# Designing a minibinder against a putative pre-16S rRNA nuclease, step by step

The target is a putative pre-16S rRNA nuclease from Alphaproteobacteria.

Target sequence: MRQTLSPGDRVIGIDFGDRKIGLAISDGLRTVASPIETLVRGKRFADDVPRLREVFAERDVKAIVLGWPLQMDGTPGPRCQATIAFARNLRTLAGIDLPTLLWDERLTSSMVEKFLIGEMDMTRGKRRKIVDQMAAVVILQSALDAL

Starting binder: RDYDLSNEDERVEAEKIVYEWVVDNADPDTISKQLTLFLQGAMASIDSIDDNEEVKEAFKEAVEKLVEVGEGADAKHKKMAKEVKEKYEEAENA

Folding the sequences together gives this model.
């Protein structure tokens, strides 16, 4: 992935969930991740295609970092099947044929939630909403920091 | 482990690991919530089956396992398994 990117190319981070798709974008230097939106999934992938195409087209994106929801013991679990299907559907059904990195997200949501509990006086409901909104950003930022 | 899906070997490995895990972990005693996720994942994967033959074979084995397990499960999962089977057969005939 790193070898295919030029200066100024931007990367989208994706948190693919059961009901929602979190989207984050890098800056042109690929040093800082920031949120785009959280898309509420339709019943079928095809329902989401128009909005996904708009998001990618508006930002001239050249690569994808997609959260890889491994179980804590390192095994894939049932969520990984849906995630890899989503990656394939982006390419084959939405025409978004970009280099895609599956990024291990085992600790990202837990770390963000622990921070909010320890650093902020928030209810469980508010913490979960913020964690969901931040997940794509944390996934992308973690990958940018390592790459 | 991270996988670069633009690398064919890495894509094939990621796909096979997922489907092999399904075969190994879906059984008649599978927790109902987990079986629901397996069947939903199969439905999503059928929309665009990978072109690699090793991945196709691994996915075929996973679908066959999930249909078998679901047919032996409660009414909800029997219905889901029937839908997976029908959709997969349509995709094979396309």
């Amino acid at each position: 992935m790193r070898q295919t990117l030029s200066p100024g190319d931007r990367v989208i981070g994706i948190d693919f969930g059961d009901r929602k798709i979190g989207l984050a974008i890098s800056d042109g230097l690929r040093t800082v991740a920031s949120p785009i939106e959280t898309l509420v999934r339709g019943k079928r992938f095809a329902d989401d295609v128009p909005r996904l195409r708009e998001v990618f087209a508006e930002r001239d994106v050249k690569a994808i970092v997609l959260g890889w929801p491994l179980q804590m013991d390192g095994t894939p679990g049932p969520r990984c099947q849906a995630t890899i299907a989503f990656a394939r559907n982006l390419r084959t059904l939405a025409g978004i044929d970009l280099p895609t990195l599956l990024w291990d997200e085992r600790l990202t949501s837990s770390m963000v939630e622990k921070f909010l509990i320890g650093e902020m006086d928030m209810t469980r409901g508010k913490r979960r909403k913020i964690v969901d909104q931040m997940a794509a950003v944390v996934i992308l930022q973690s990958a940018l920091d390592a790459l | 482990r991270d996988y670069d899906l633009s690398n064919e070997d890495e894509r094939v490995e990621a796909e096979k690991i997922v489907y092999e895990w399904v075969v190994d972990n879906a059984d008649p005693d599978t927790i109902s919530k987990q079986l629901t996720l397996f069947l939903q994942g199969a439905m999503a994967s059928i929309d665009s089956i990978d072109d690699n033959e090793e991945v196709k074979e691994a996915f075929k084995e996973a679908v066959e396992k999930l249909v078998e397990v679901g047919e032996g499960a409660d009414a909800k999962h029997k219905k889901m398994a029937k839908e997976v089977k029908e959709k997969y057969e349509e995709a094979e005939n396309a």

None of the binders described here has been made or tested in a laboratory; the structures and the binding effects are all computed predictions.

## Step 1: S45M

The first mutation replaces Ser45, on the binder's second helix, with methionine. The variant is expected to be a much weaker binder, so the starting design remains the reference. In that design, the backbone of Ser45 hydrogen-bonds to the target's Arg88, and the small serine side chain takes up little room beside the target helix. With methionine, the model no longer settles on a dependable placement for the binder. A likely reason is size: the longer side chain may not fit where serine did.

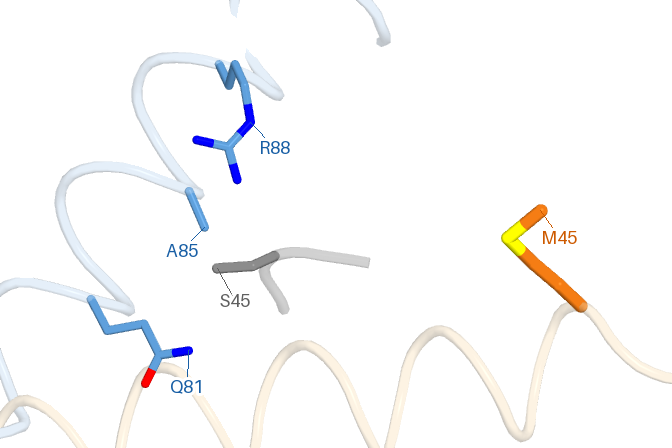
Close-up of S45M laid onto the earlier design's pose, with the old side chain in gray, the new one in orange and the target's Gln81, Ala85 and Arg88 in blue. These views use one predicted model apiece and draw its polar contacts as dashes; some don't hold up in repeat predictions, and the text doesn't count them.

## Step 2: D2N

Here Asp2, in the loop at the start of the binder, becomes asparagine. The change is predicted to give a stronger binder, and D2N is carried forward as the new reference. Both side chains do the same visible work: they pack against the target's Trp103 and hydrogen-bond to the backbone of its Asp104. The difference may be charge. Asparagine is neutral, so it should avoid the repulsion that an aspartate would feel near the acidic Asp104. Around it, the backbone of the binder's Arg1 gains a hydrogen bond to Asp104, while Ser6 loses its packing on Pro99.

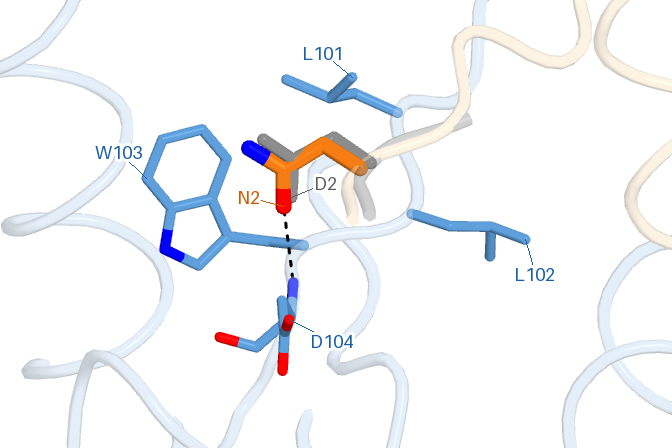
Close-up of D2N beside the target's Leu101, Leu102, Trp103 and Asp104.

## Step 3: F38L

Phe38 sits on the second helix, and this step shortens it to leucine. The predicted binding is about the same, and the reference does not change. Phenylalanine packs on the target's Pro78, and its backbone hydrogen-bonds to Gln81. Leucine keeps the proline contact but loses the backbone bond, while the binder's Ser48 picks up a hydrogen bond to Thr92. Both side chains are greasy, which probably explains why Pro78 accepts either one.

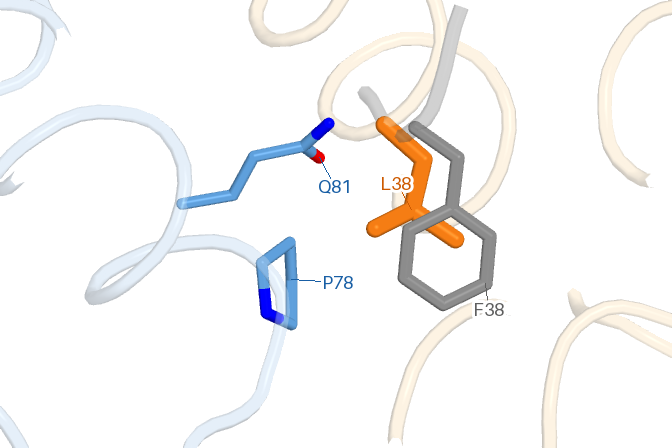
Close-up of F38L at the target's Pro78 and Gln81.

## Step 4: R1N

The very first residue, Arg1, is changed to asparagine. This too is modelled as neither a gain nor a loss, and the reference stays with arginine. The one contact at this position is a hydrogen bond from the binder's backbone to the target's Asp104, and it is present in both versions. Since the side chain takes no part in that bond, swapping it would be expected to matter little.

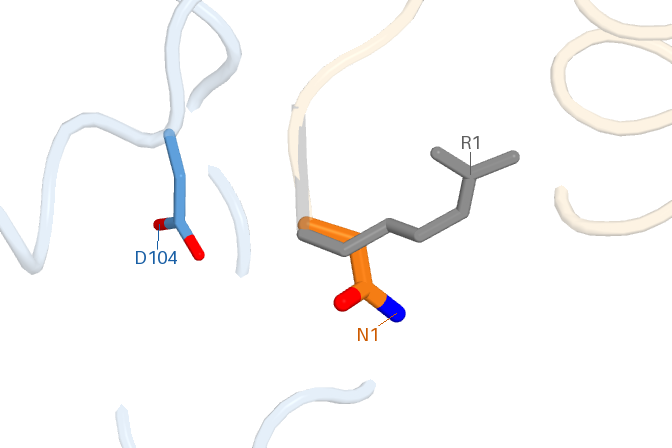
Close-up of R1N near the target's Asp104.

## Step 5: N2E and W21Y

Two mutations arrive together: Asn2 in the opening loop becomes glutamate, and Trp21 on the first helix becomes tyrosine. The pair is expected to bind far more weakly, and the reference is kept. Before the change, Asn2 packs on Trp103 and bonds to the backbone of Asp104, while Trp21 covers a stretch of the target from Thr75 to Pro78. Afterwards neither contact can be placed reliably. Glutamate brings a negative charge back near Asp104, and tyrosine offers a smaller nonpolar surface than tryptophan. Either could be responsible, and this step cannot separate them.

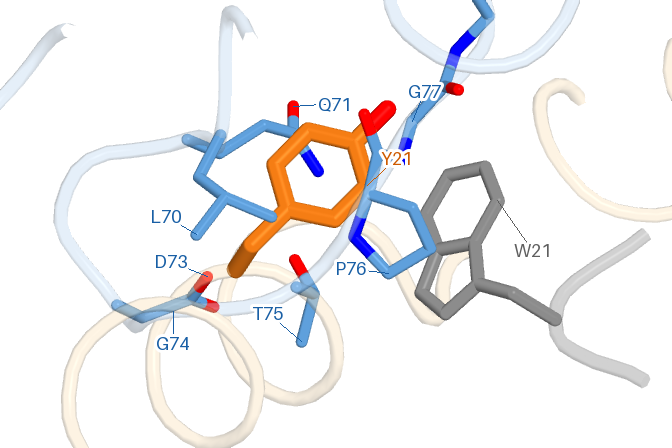
Close-up of W21Y laid onto the earlier design's pose, around the target's Thr75, Pro76, Gly77 and Pro78.

## Step 6: R11K and V18K

Both of these mutations are on the first helix, and both put in a lysine, one for Arg11 and one for Val18. Together they are predicted to make a much poorer binder, which leaves the reference as it was. Arg11 has no lasting contact with the target, and lysine keeps its positive charge. Val18 is more involved, packing on the target's Trp68, Cys80 and Gln81. A charged lysine is a poor match for that largely nonpolar spot, so V18K is the likelier culprit, although the two were never tried apart.

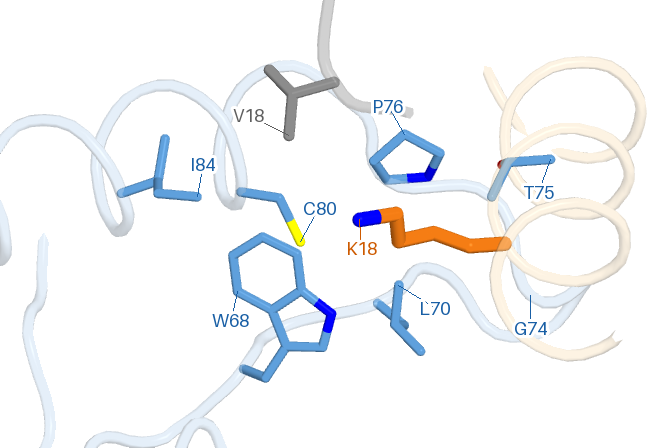
Close-up of V18K laid onto the earlier design's pose, near the target's Trp68 and Cys80.

## Step 7: L37Y

Leu37, on the second helix, is replaced by tyrosine. No real change in binding is expected, and leucine stays in the reference. Leucine packs on the target's Pro78. Tyrosine does the same and also reaches the target's Asp18, with both packing and a hydrogen bond. Elsewhere, the binder's Tyr19 now packs on Gln81, and the Trp21 side chain bonds to the backbone of Pro76. On paper this is a richer set of contacts, yet the prediction does not improve, and the contacts do not show why.

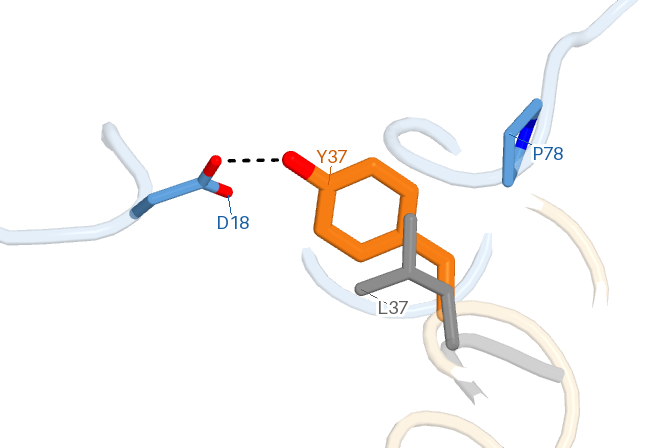
Close-up of L37Y with the target's Asp18 and Pro78.

## Step 8: L5E

This step swaps Leu5, in the opening loop, for glutamate. The result is modelled as a far weaker binder, and the reference is unchanged. Leu5 lies alongside a target strand, where its backbone pairs with that of Thr100 and its side chain packs on Thr100 and Leu102. With glutamate, the model loses its dependable placement. The probable reason is that a charged side chain pays a price for being pressed against a nonpolar neighbor such as Leu102.

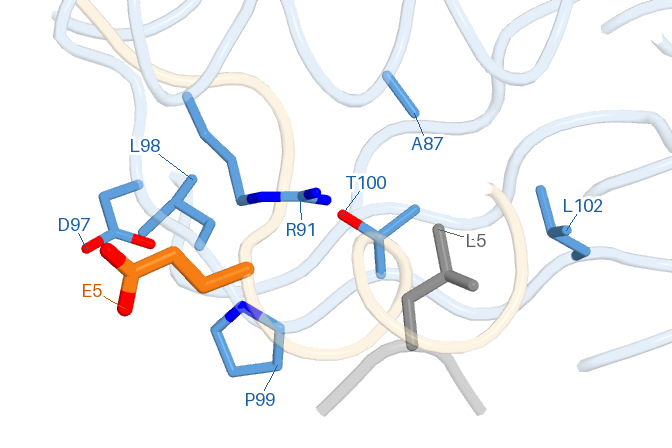
Close-up of L5E laid onto the earlier design's pose, near the target's Thr100 and Leu102.

## Step 9: A44Y

Ala44, on the second helix, grows into a tyrosine. The variant is predicted to be a much stronger binder and becomes the new reference. Alanine makes only marginal contact with the target's Ala85 and Asn89. Tyrosine packs against Phe16, Phe45, Ala82, Ala85 and Phe86, and the backbone at this position gains a hydrogen bond to Asn89. Tyr19 and Ser45 of the binder each lose a hydrogen bond to Arg88, so the gain comes despite some cost. A large aromatic ring among phenylalanines and alanines is a good chemical match, and that is probably the main benefit.

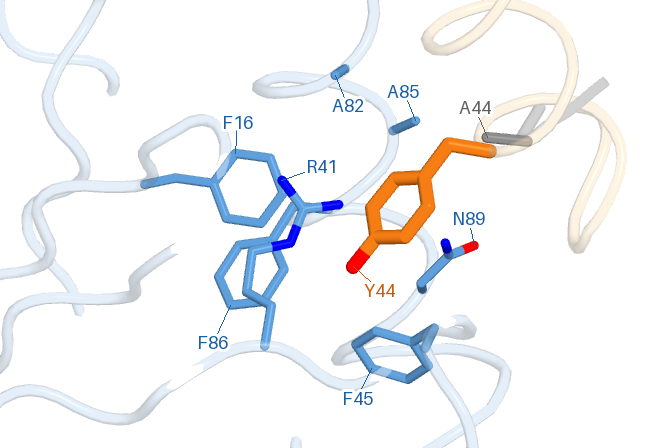
Close-up of A44Y among the target's Phe16, Phe45, Ala82, Ala85, Phe86 and Asn89.

## Step 10: S48G

Ser48 sits in the loop after the second helix, and this mutation trims it to glycine. The design is expected to bind less well, so serine stays in the reference. Serine packs on the target's Arg88 and hydrogen-bonds to Asn89 and Thr92, while its backbone bonds to Arg88. Only that backbone bond survives in the glycine version, although the binder's Tyr19 gains a bond to Arg88. Glycine has no side chain with which to replace the lost polar contacts, which plausibly accounts for the drop.

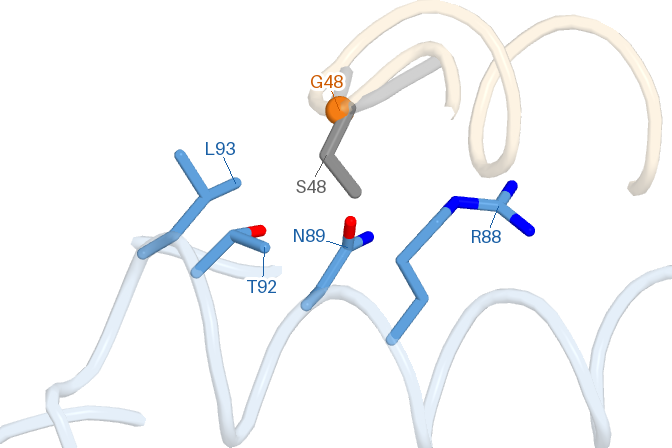
Close-up of S48G with the target's Arg88, Asn89 and Thr92.

## Step 11: D47N

One residue earlier in the same loop, Asp47 becomes asparagine. A weaker binder is predicted, and the reference keeps its aspartate. The residue sits at the edge of the interface, only grazing the target's Phe45, Asn89 and Leu93, and asparagine touches Leu93 alone. In the same model, Trp21 gains packing on Thr75 and Tyr19 loses its packing on Gln81. These shifts are too small to explain the result with any confidence.

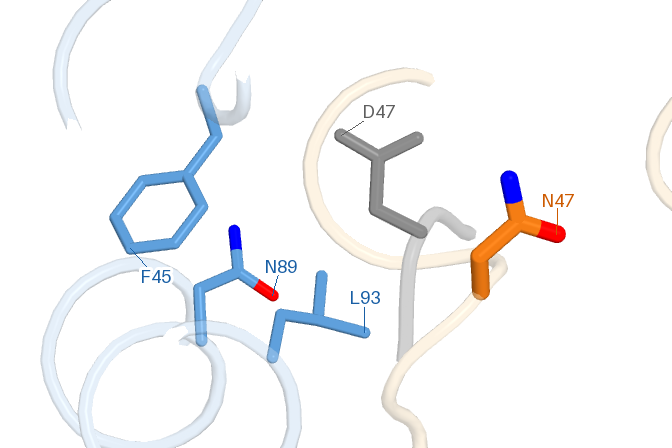
Close-up of D47N near the target's Phe45, Asn89 and Leu93.

## Step 12: W21A

Trp21 is changed again, this time alone and to alanine. Predicted binding falls sharply, and the reference is retained. Trp21 packs across the target's Pro76, Gly77 and Pro78, a contact that alanine is too small to make, and the model cannot place the variant dependably. Losing so much nonpolar surface is the likely reason. This step shows that the position matters by itself, though it does not reveal how tyrosine would do there alone.

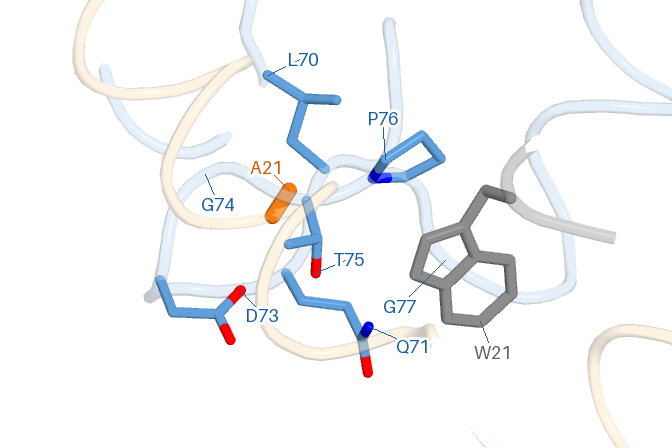
Close-up of W21A laid onto the earlier design's pose, by the target's Thr75, Pro76 and Gly77.

## Step 13: L37H

Position 37 also returns, now with histidine in place of leucine. This version is expected to be a weaker binder, and it is not carried forward. Histidine still packs on the target's Pro78 and adds packing and a hydrogen bond to Asp18, much as tyrosine did in step 7. The binder's Tyr19 also gains a hydrogen bond to Arg88. Nothing in these contacts explains the loss. What they do show is that reaching Asp18 is not enough to improve the prediction.

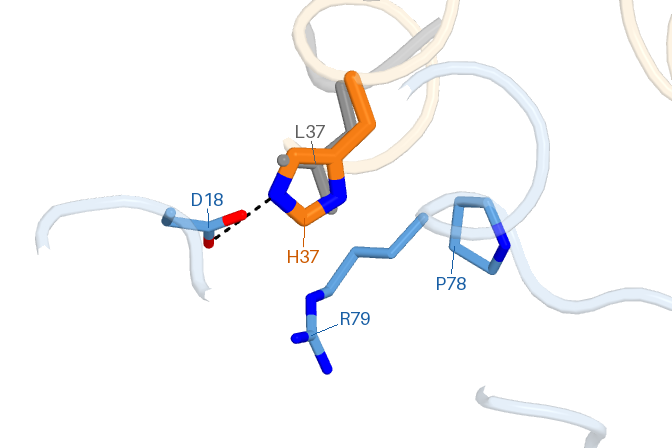
Close-up of L37H with the target's Asp18 and Pro78.

## Step 14: P28K and S45G

Two mutations are combined: Pro28, in the loop between the helices, becomes lysine, and Ser45 becomes glycine. The pair is predicted to bind more strongly, and both changes enter the reference. Residue 28 has no lasting contact with the target before or after. At position 45, serine had only grazed Gln81, Ala85 and Arg88, whereas the glycine's backbone hydrogen-bonds to Arg88. Tyr19 also bonds to Arg88, and Ser48 packs on Asn89. Glycine's small size may allow a closer approach, but the benefit cannot be assigned to either mutation alone.

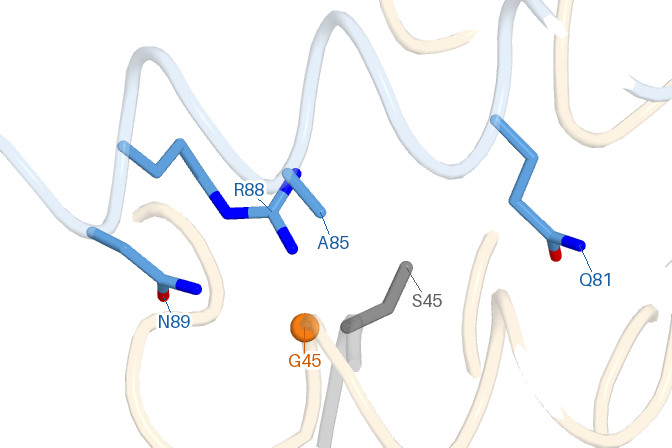
Close-up of S45G near the target's Gln81, Ala85, Arg88 and Asn89.

## Step 15: Y3I

Tyr3, in the opening loop, is exchanged for isoleucine. The variant is modelled as a weaker binder, and tyrosine remains in the reference. Both residues pack on the target's Trp68 and Leu102, and both pair backbone to backbone with Leu102. The listed difference is next door, where the binder's Asp4 loses its hydrogen bond to the backbone of Met1. Isoleucine also lacks an aromatic ring to set against Trp68, which may contribute.

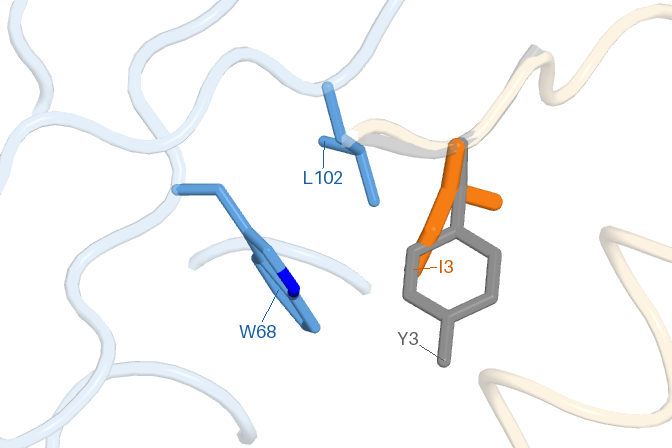
Close-up of Y3I against the target's Trp68 and Leu102.

## Step 16: R1Q and S48M

The last step changes Arg1 to glutamine and Ser48 to methionine. Together they are predicted to weaken binding severely, and the reference stands. The backbone bond from residue 1 to Asp104 is still there. Position 48 changes more: serine's hydrogen bonds to Arg88 and Asn89 disappear, leaving methionine packed on Thr92. Nearby, Phe38 shifts from Pro78 to Gln81 and Tyr44 loses Phe16, while the binder's Lys33 forms a salt bridge with Asp18. Methionine cannot replace serine's polar contacts, so S48M is the more likely cause, though the pair was not split.

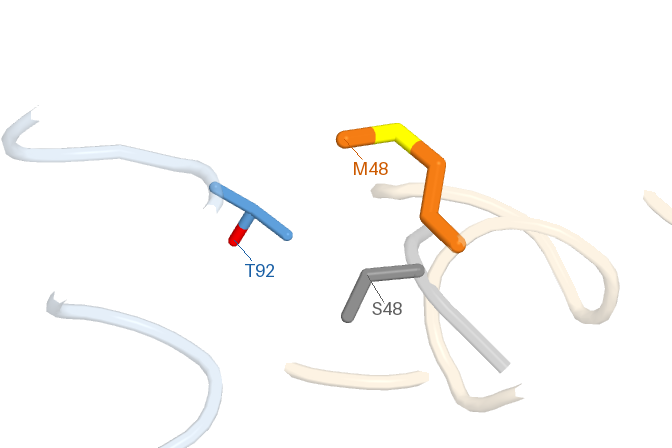
Close-up of S48M, with the old binder laid onto the new pose, at the target's Thr92.

## The best design

The best design is the one reached in step 14, which carries D2N, A44Y, P28K and S45G. It is predicted to be a much stronger binder than the starting design.

Final binder: RNYDLSNEDERVEAEKIVYEWVVDNADKDTISKQLTLFLQGAMYGIDSIDDNEEVKEAFKEAVEKLVEVGEGADAKHKKMAKEVKEKYEEAENA

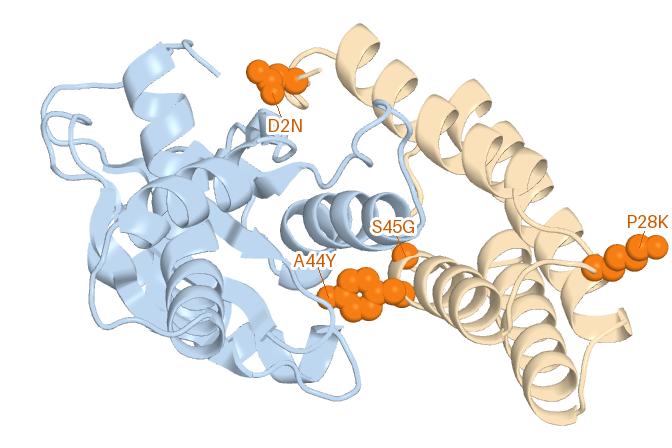
The whole final complex, with the target in pale blue, the binder in pale orange and the side chains that differ from the start as orange spheres.

## What this target wants from a binder

The predictions favor a binder that meets the target in three places.

The first is the opening loop, which lies along the target's strand from Thr100 to Asp104. Leucine suits position 5 and glutamate does not. Tyrosine is preferred to isoleucine at position 3. At position 2, neutral asparagine is favored over aspartate; glutamate failed there, but only alongside another mutation. Position 1 seems to work through its backbone, and asparagine was tolerated.

The second is the nonpolar face of the first helix. Position 21 needs a large side chain to cover Pro76 to Pro78: tryptophan serves well, alanine fails, and tyrosine is untested alone. Valine fits at position 18, where lysine is best avoided, with the caution that it was tried only in a pair.

The third is the second helix and the loop after it. Tyrosine at position 44, set among Phe16, Phe45 and Phe86, gives the largest predicted gain. Position 45 wants something small: methionine fails, while glycine appears in the best design, though its own share of the credit is unknown. Serine is favored at position 48 for its polar contacts with Arg88 and Asn89. Position 38 accepts phenylalanine or leucine against Pro78. Leucine is a sound choice at position 37, where tyrosine brought no gain and histidine a loss. Aspartate is best kept at position 47, for reasons the contacts leave open.

Overall, the predictions favor filling the greasy pockets with large nonpolar or aromatic side chains, keeping charge out of them, and leaving room where the binder's backbone meets Arg88.